The target is the probable small nuclear ribonucleoprotein G, a eukaryotic protein with this sequence: MTFGKQADPDLTKLLDKKLAIKLNGNRTVHGILRGFDTFMNIALKDTVEVVSPTEKYEIGMVIIRGNSILLMEPLESMAYVPKTE

Our starting binder is a nanobody, with this sequence: QVKLQESGGGLVQPGESLTLSCAVSVRLWSLGISGWYRQAPGKQREMVASIMISGGANYLDSVKGRFTVSRDNTKNTVKLQMNSLKPEDTAIYYCNADYASGRDSGDYWGQGTQVTVSS

The predicted pose of the binder on its target:
């Protein structure tokens, strides 16, 4: 019935936030999280593939398969959004 | 271009329900993500609910269990069922959508529909 807890990112807290996503194959994208599903597939808008600090490609809205995600972190701009209690 | 038109807003009492509809000018399966935002006076616009082309739905914590986002392919609409409405749900509700892939850089928005829950 119940397995032990898995360490899950709190994707609900990241909705509508800009994220940096490290993918398999040494690929990095930045985009705004618009949605996710139970398999950790995610929808990003305004997505940019970052090849280097000076080589970036706008790729629009993308859906990224959860099994391709190695690392996910919010970008610094989120530090200015106050949390409302 | 994608056109979105909301309907179904209104004035209700706490505990009542409303269903918002968003008519979409393109076929729904062309949209990679669609959903609803809201903006109350003096506050920032916040995402209320989204639904991915795969069917995955996501909700703002304060509306989980009360609101349900869905797609109605028969009417080519995105719907938001709002149950157990509270005064803090008072806002202008906006339909929002984007394509499934990187075609068009447009982030498409409706004009909004007012939902007012009396205090």
């Amino acid at each position: 019935m119940t397995f032990g807890k898995q360490a899950d990112p709190d994707l609900t807290k990241l909705l509508d936030k800009k994220l940096a996503i490290k993918l398999n194959g040494n690929r990095t994208v930045h985009g705004i999280l618009r949605g996710f599903d139970t398999f950790m597939n995610i929808a990003l808008k305004d997505t940019v593939e970052v090849v280097s600090p000076t080589e970036k490609y706008e790729i629009g809205m993308v859906i990224i398969r959860g099994n391709s995600i190695l690392l996910m972190e919010p970008l610094e701009s989120m530090a200015y959004v106050p949390k409302t209690e | 271009q994608v056109k979105l038109q909301e309907s179904g807003g209104g004035l209700v009492q706490p505990g009542e329900s409303l269903t918002l509809s968003c008519a979409v000018s393109v076929r729904l399966w062309s949209l990679g993500i669609s959903g609803w935002y809201r903006q109350a006076p003096g506050k920032q616009r916040e995402m209320v609910a989204s639904i991915m082309i795969s069917g995955g739905a996501n909700y703002l914590d304060s509306v989980k269990g009360r609101f349900t986002v869905s797609r109605d392919n028969t009417k080519n609409t995105v719907k938001l069922q709002m149950n157990s409405l509270k005064p803090e749900d008072t806002a202008i509700y906006y339909c929002n959508a984007d394509y499934a892939s990187g075609r068009d850089s447009g982030d498409y928005w409706g004009q909004g529909t007012q939902v007012t829950v009396s205090s």

The site lies mostly on the target's strands. There and nearby, the target offers nonpolar side chains at Leu15, Phe36, Ala43, Met61 and Ile63, positive charges at Arg34 and Lys45, and negative ones at Asp16 and Asp37.

All the structures and effects on binding here are computed, so take them as plausible guesses, not measurements. Numbering runs sequentially along each chain, without an antibody scheme, and mutations are always in the binder. We compare each mutant with the working design, the best so far. At first that is the starting nanobody, which cannot be placed reliably on the target.

## Mutant 1: positions 32, 58 and 59

We begin with phenylalanine in place of Gly32 in CDR1, plus histidine in place of Asn58 and isoleucine in place of Tyr59 in CDR2. The combination is predicted to be neutral. Its placement remains uncertain, and we keep the starting design.

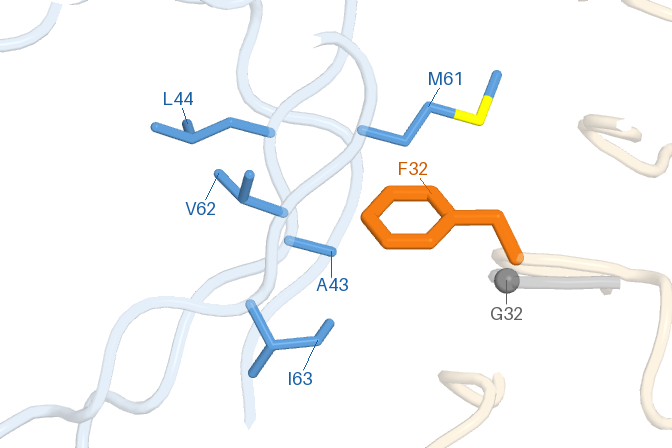
Phenylalanine in place of Gly32 near target Ala43, Met61 and Ile63, with the old binder overlaid on the new pose; the old side chain is gray, the new one orange and target residues blue. Throughout, dashed lines are the polar contacts of just the one model drawn; a bond that most other predictions lack is treated as absent in the text.

## Mutant 2: positions 33, 99 and 101

Next comes valine in place of Ile33 in CDR1, with arginine in place of Tyr99 and glutamate in place of Ser101 in CDR3. Predicted affinity holds about level. We can now see contacts: Val33 rests against target Arg34, Ala43 and Met61, while the new charged residues only graze that methionine. With no clear gain, the working design stays.

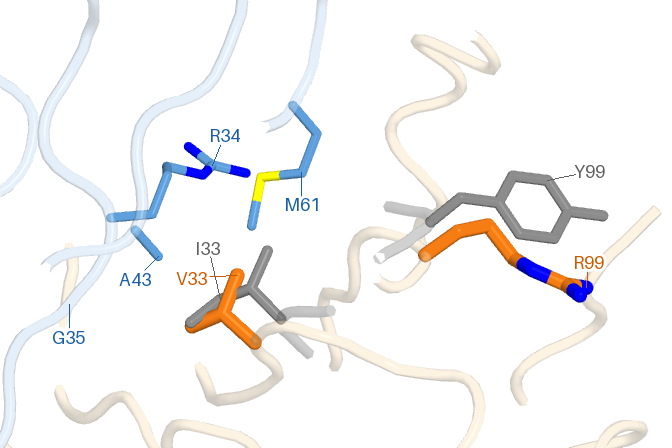
Valine in place of Ile33 and arginine in place of Tyr99, with target Arg34, Gly35, Ala43 and Met61.

## Mutant 3: positions 58 and 107

Arginine in place of Asn58, with glycine in place of Asp107 in CDR3, is expected to reduce affinity. Both mutations make the binder more positive, which may suit the site's basic residues poorly, but we have no dependable structure to check.

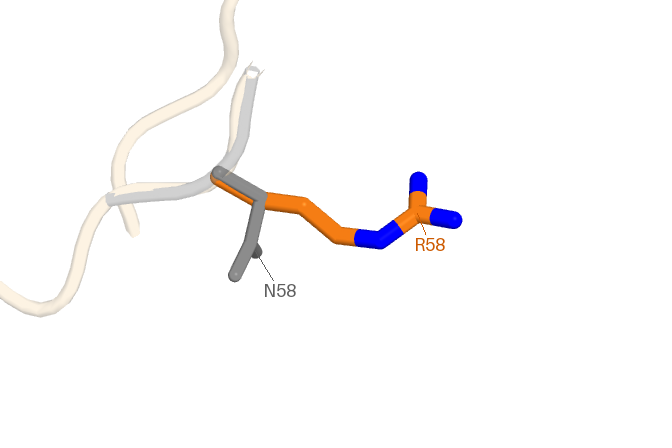
Arginine in place of Asn58, with the old binder overlaid on the new pose and no target residue near enough to draw.

## Mutant 4: positions 33, 58 and 99

Now take glutamate in place of Ile33, and histidine in place of both Asn58 and Tyr99. Predicted affinity falls. Position 33 trades a hydrocarbon for a charge, though the complex is too uncertain to tell us whether that is the cause.

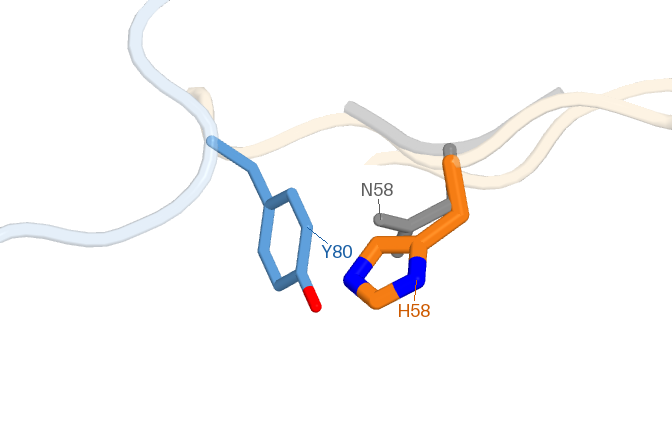
Histidine in place of Asn58 near target Tyr80, with the old binder overlaid on the new pose.

## Mutant 5: positions 33 and 52

Valine in place of Ile33, paired with phenylalanine in place of Met52 in CDR2, is computed to be unfavorable. The binding mode is again unresolved. Since the valine also appears in the neutral mutant 2, we might suspect the rigid ring replacing flexible methionine, but that mutation is not tested alone.

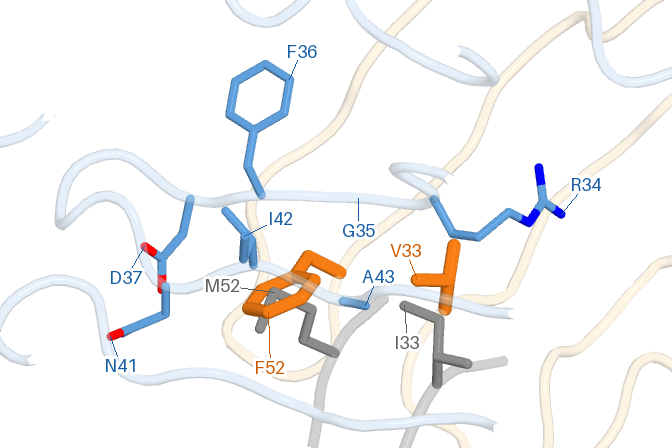
Phenylalanine in place of Met52 and valine in place of Ile33, with target residues including Arg34, Phe36 and Ala43.

## Mutant 6: positions 54, 58 and 99

Here we have isoleucine in place of both Ser54, in CDR2, and Tyr99, with phenylalanine in place of Asn58. This is predicted to diminish binding. The loops become more hydrophobic without settling on the target, so no contact explains the loss.

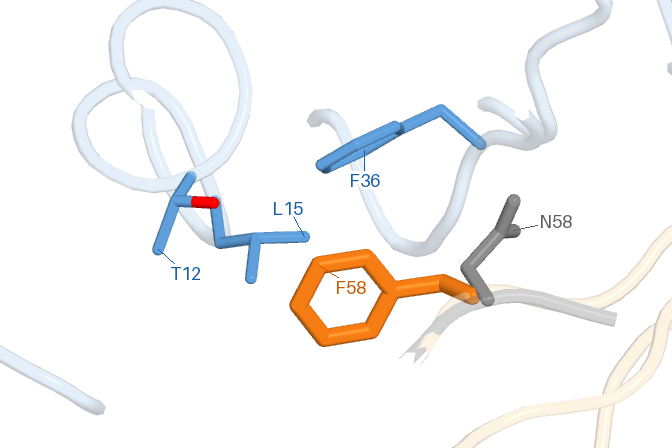
Phenylalanine in place of Asn58 near target Thr12, Leu15 and Phe36, with the old binder overlaid on the new pose.

## Mutant 7: positions 32, 58 and 96

With phenylalanine in place of Gly32, tyrosine in place of Asn58 and glutamine in place of Asn96 in CDR3, predicted affinity is essentially unchanged. These larger side chains leave the binder's position in doubt.

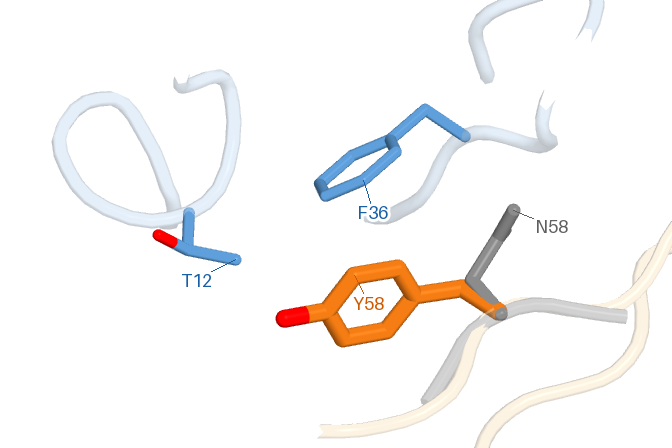
Tyrosine in place of Asn58 near target Thr12 and Phe36, with the old binder overlaid on the new pose.

## Mutant 8: position 32

Histidine in place of Gly32, on its own, is predicted to be neutral. Adding this polar ring yields no trustworthy contacts, and the starting nanobody is still our working design.

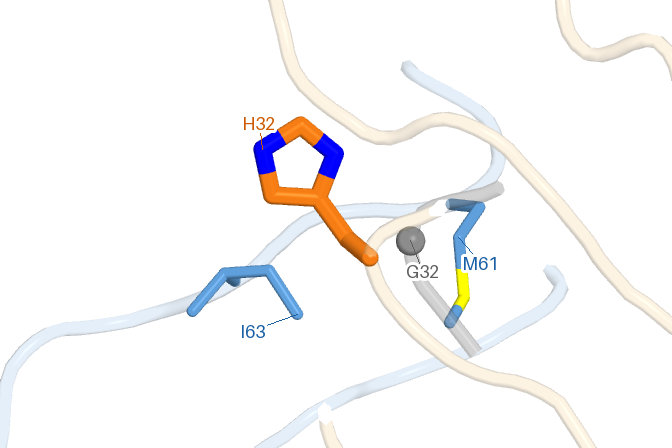
Histidine in place of Gly32, with target Met61 and Ile63.

## Mutant 9: positions 58 and 107

Serine in place of Asn58, together with glutamate in place of Asp107, is expected to enhance affinity. The previously unplaced binder now has a defined interface. Ser58 lies against target Leu15 and Phe36 and hydrogen bonds to the Phe36 backbone. Glu107 forms salt bridges with target Arg34 and Lys45 and leans on Met61.

Plausibly the small serine fits close to the backbone, while glutamate's extra methylene helps it reach the positive charges. We cannot divide the credit here, and both enter the working design.

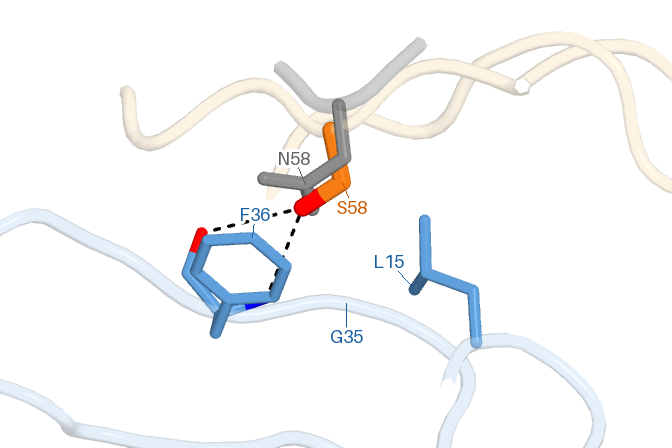
Serine in place of Asn58, with target Leu15, Gly35 and Phe36.

## Mutant 10: positions 103 and 105

In CDR3, lysine in place of Arg103 and glycine in place of Ser105 are together predicted to be deleterious. Arg103 in the working design lies against target Ile59, their backbones hydrogen bonded, and Ser105 contacts target Met61 and bonds to its backbone. Neither replacement keeps a stable contact.

Binder Tyr37 and Ala100 also lose packing, which gains at Ile33 and Met52 apparently do not offset. Glycine may loosen the loop, and conserving the charge at 103 does not preserve its contacts.

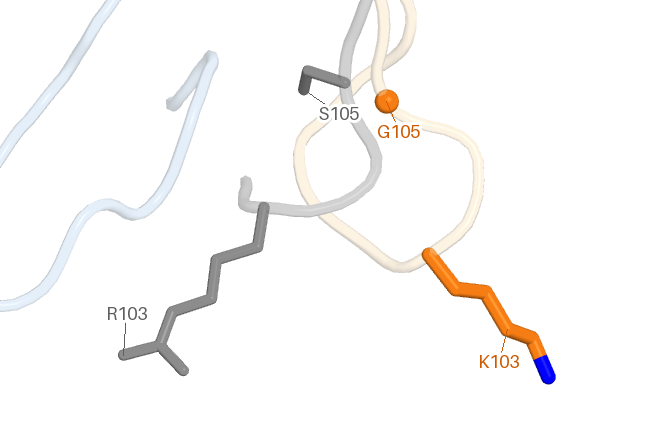
Lysine in place of Arg103 and glycine in place of Ser105, with the old binder overlaid on the new pose and no target residue within drawing range.

## Mutant 11: positions 33, 54 and 57

Consider valine in place of Ile33, isoleucine in place of Ser54 and threonine in place of Ala57 in CDR2. Predicted affinity rises. Position 33 keeps target Arg34 and adds Gly35. Position 54 trades a hydrogen bond to target Asp37 for packing against Asn41 and Ile63, while position 57 remains peripheral.

The binder also shifts. Its Met52 gains target Asp37 and Ala43, and its Ile53 gains Ile63, while its Tyr37, Met47 and Ser50 let go of target Arg34. Closer nonpolar packing by CDR2 may outweigh those losses. We carry all three mutations forward.

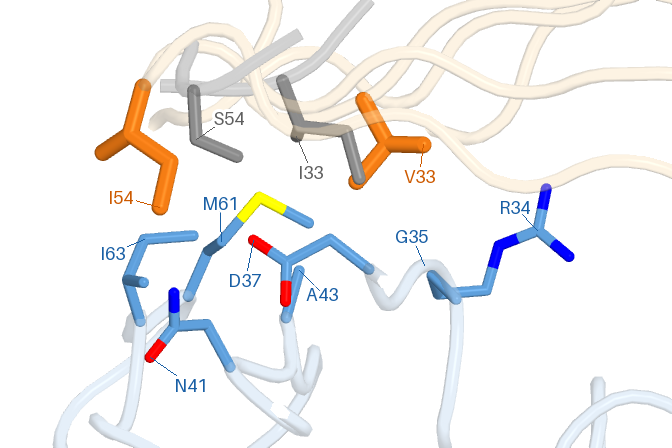
Valine in place of Ile33 and isoleucine in place of Ser54, with target residues including Arg34, Gly35, Asp37, Asn41 and Ile63.

## Mutant 12: positions 33, 58 and 105

Aspartate in place of Val33, valine in place of Ser58 and tryptophan in place of Ser105 are predicted to diminish binding sharply. No reliable placement survives, and each mutation is suspect. Aspartate puts a charge where valine fits against target Arg34 and Gly35. Valine lacks serine's hydroxyl for bonding to the target's Phe36 backbone. Tryptophan adds bulk where serine only skims target Lys45 and Asp46.

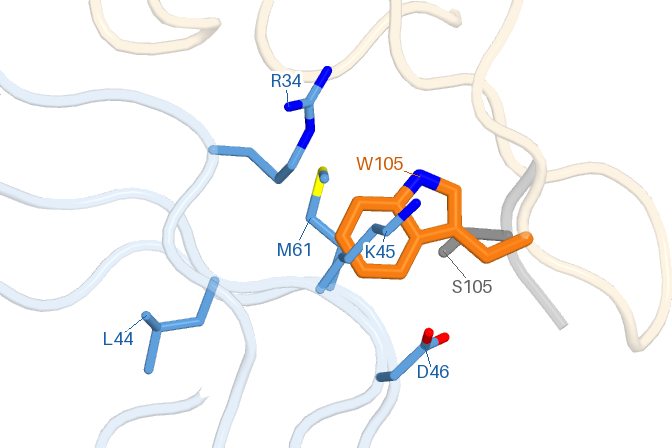
Tryptophan in place of Ser105 near target Arg34, Lys45, Asp46 and Met61, with the mutant overlaid on the earlier pose.

## Mutant 13: positions 32, 58 and 99

Now we have valine in place of Gly32, asparagine in place of Ser58 and lysine in place of Tyr99. Predicted affinity falls steeply. Val32 meets target Met61 and Ile63, where glycine only brushes Met61, and position 99 has no lasting contact either way. Asn58 still touches target Phe36 but loses the backbone hydrogen bond, and binder Met52 loses target Ala43. The missing bond is a plausible cause, though not an isolated one.

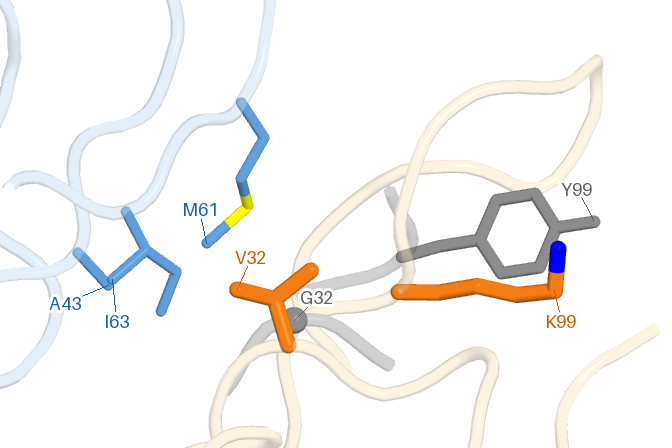
Valine in place of Gly32 and lysine in place of Tyr99, with target Ala43, Met61 and Ile63.

## Mutant 14: positions 57, 102 and 103

Valine in place of Thr57, with asparagine in place of Gly102 and leucine in place of Arg103 in CDR3, is computed to be unfavorable. Positions 57 and 102 make only glancing contacts before and after, and 103 loses its light touch on target Asp46 and Gly60.

Elsewhere, binder Val33 loses target Gly35, yet binder Ser105 gains a hydrogen bond to target Asp46, and binder Glu107 is no longer near the like charge of target Asp16. These mixed changes do not explain the result.

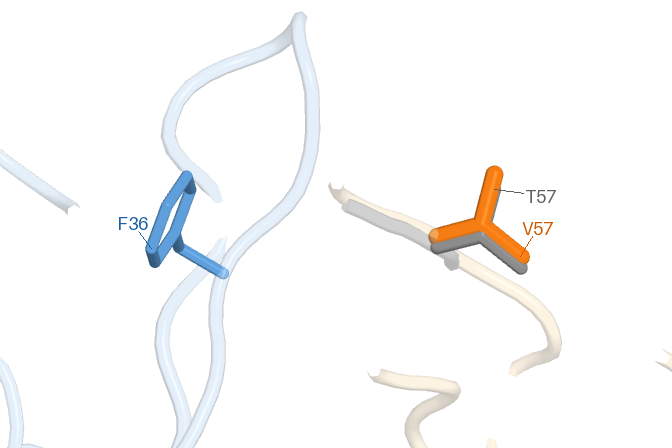
Valine in place of Thr57, with target Phe36.

## Mutant 15: positions 53, 54 and 58

Within CDR2, asparagine in place of Ile53, threonine in place of Ile54 and asparagine in place of Ser58 are expected to reduce affinity greatly. The binder can no longer be positioned with confidence. It probably suffers from giving up both the isoleucines that cover target Ile63 and the serine that bonds to target Phe36.

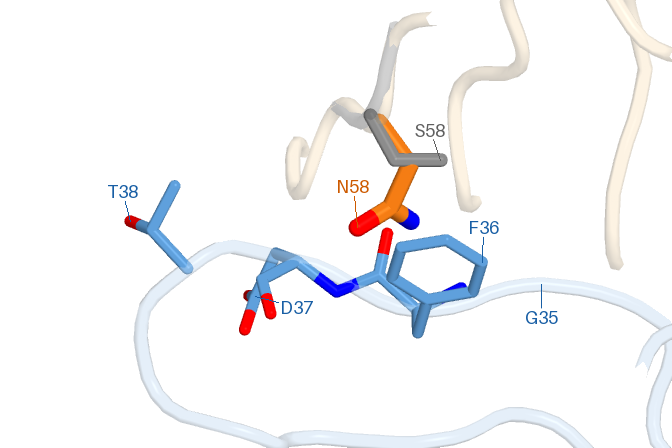
Asparagine in place of Ser58 near target Gly35 through Thr38, with the mutant overlaid on the earlier pose.

## Mutant 16: positions 53 and 54

What about just asparagine in place of Ile53 and threonine in place of Ile54? The pair is predicted to be deleterious. Asn53 scarcely reaches target Ile63, and Thr54 exchanges packing against target Asn41 and Ile63 for a hydrogen bond to Asp37. The binder shifts, its Met47 and Ser50 returning to target Arg34 as its Asp98 loses packing there.

This patch seems to prefer nonpolar partners. The loss is milder than in mutant 15, which differs only at 58, so serine there also earns credit over asparagine.

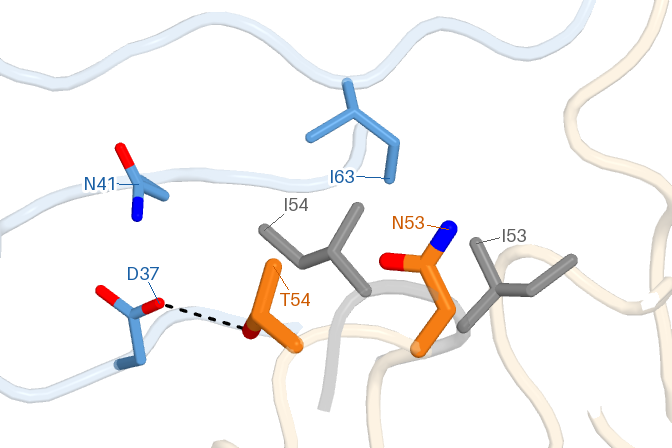
Threonine in place of Ile54 and asparagine in place of Ile53, with target Asp37, Asn41 and Ile63.

## Mutant 17: positions 32, 57 and 102

With arginine in place of Gly32, glycine in place of Thr57 and lysine in place of Gly102, predicted affinity falls a long way. The original residues touch the target only lightly, yet the mutant has no dependable placement. Long, positive side chains may be hard to accommodate near target Gly60 and Met61, and glycine may loosen CDR2. Mutant 11 remains the working design.

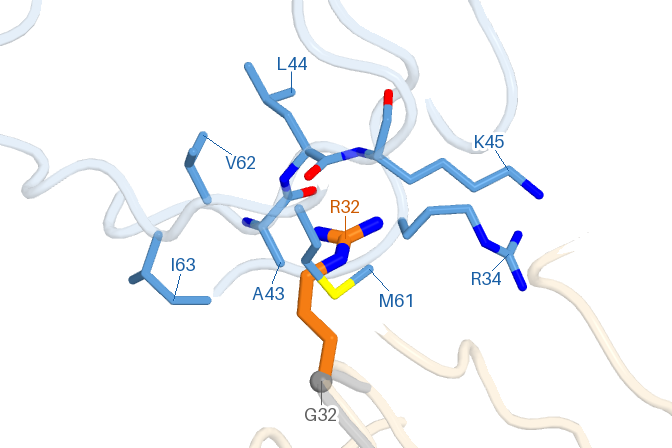
Arginine in place of Gly32 near target Arg34, Lys45, Met61 and Ile63, with the mutant overlaid on the earlier pose.

## Mutant 18: position 32

Valine in place of Gly32, by itself, is predicted to boost binding. Where glycine hardly reaches target Met61, valine nestles against both Met61 and Ile63, presumably filling a nonpolar gap. Binder Glu107 also ceases to sit near the like charge of target Asp16.

We keep the valine. This suggests that the loss in mutant 13 comes from Asn58, Lys99 or both.

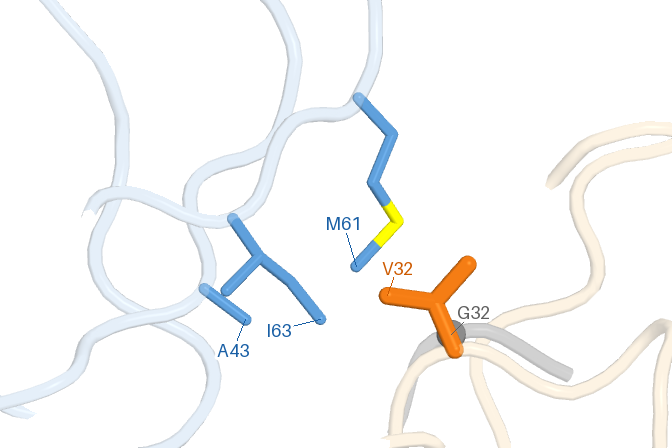
Valine in place of Gly32, with target Ala43, Met61 and Ile63.

## Mutant 19: positions 57, 101 and 104

Methionine in place of Thr57, with glutamate in place of Ser101 and serine in place of Asp104 in CDR3, is computed to be favorable. Like threonine, Met57 only grazes target Phe36, Asp37 and Thr38, and positions 101 and 104 make no persistent contact before or after. The contacts leave this gain unexplained, but all three mutations join the working design.

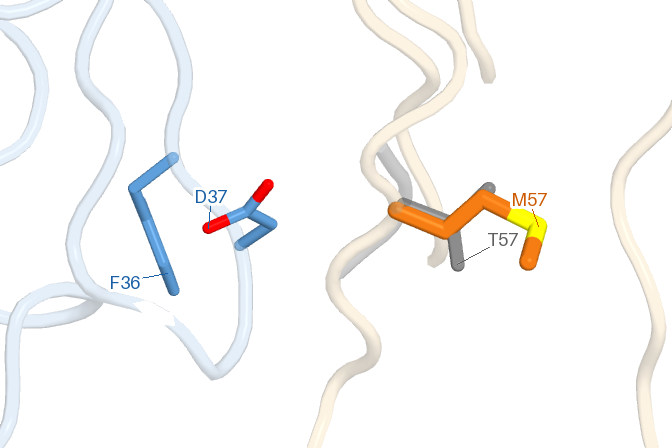
Methionine in place of Thr57, with target Phe36 and Asp37.

## The resulting design and what the target wants

Mutant 19 is the best design overall, with a confidently modelled interface and predicted binding far better than at the start. It carries Val32, Val33, Ile54, Met57, Ser58, Glu101, Ser104 and Glu107.

Here is its sequence: QVKLQESGGGLVQPGESLTLSCAVSVRLWSLVVSGWYRQAPGKQREMVASIMIIGGMSYLDSVKGRFTVSRDNTKNTVKLQMNSLKPEDTAIYYCNADYAEGRSSGEYWGQGTQVTVSS

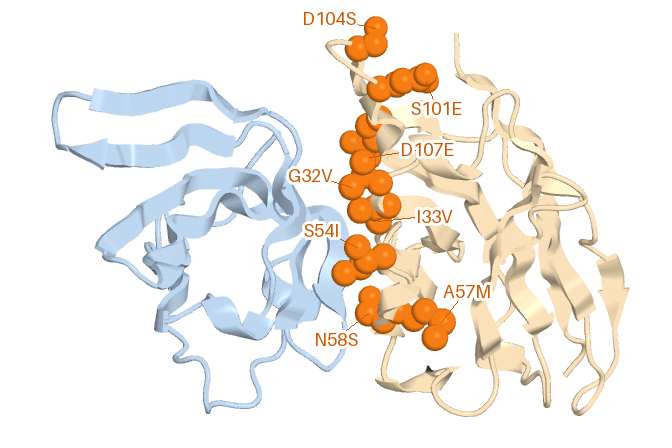
The whole final complex, with the target pale blue, the binder pale orange and side chains that differ from the start as orange spheres.

The predictions favor aliphatic side chains across the target's strands. In CDR1, that means valine at 32 against target Met61 and Ile63, and at 33 against target Arg34 and Gly35. In CDR2, Met52 spans target Gly35 to Asp37 and Asn41 to Ala43, and isoleucines are preferred at 53 and 54, the latter covering target Asn41 and Ile63. Framework Met47 covers target Leu15 and Phe36, and binder Ala100 meets target Met61.

Around that packing, they favor specific polar partners. Serine at 58 bonds to the target's Phe36 backbone, and glutamate at 107 pairs with target Arg34 and Lys45. That arginine also takes a hydrogen bond from binder Asn96 and a salt bridge from binder Asp98.

The predictions argue against replacing Ser58 or making 53 and 54 polar together. More tentatively, since these mutations come only in combinations, they discourage an acid at 33, arginine at 32, phenylalanine at 52 and removal of the negative charge at 107.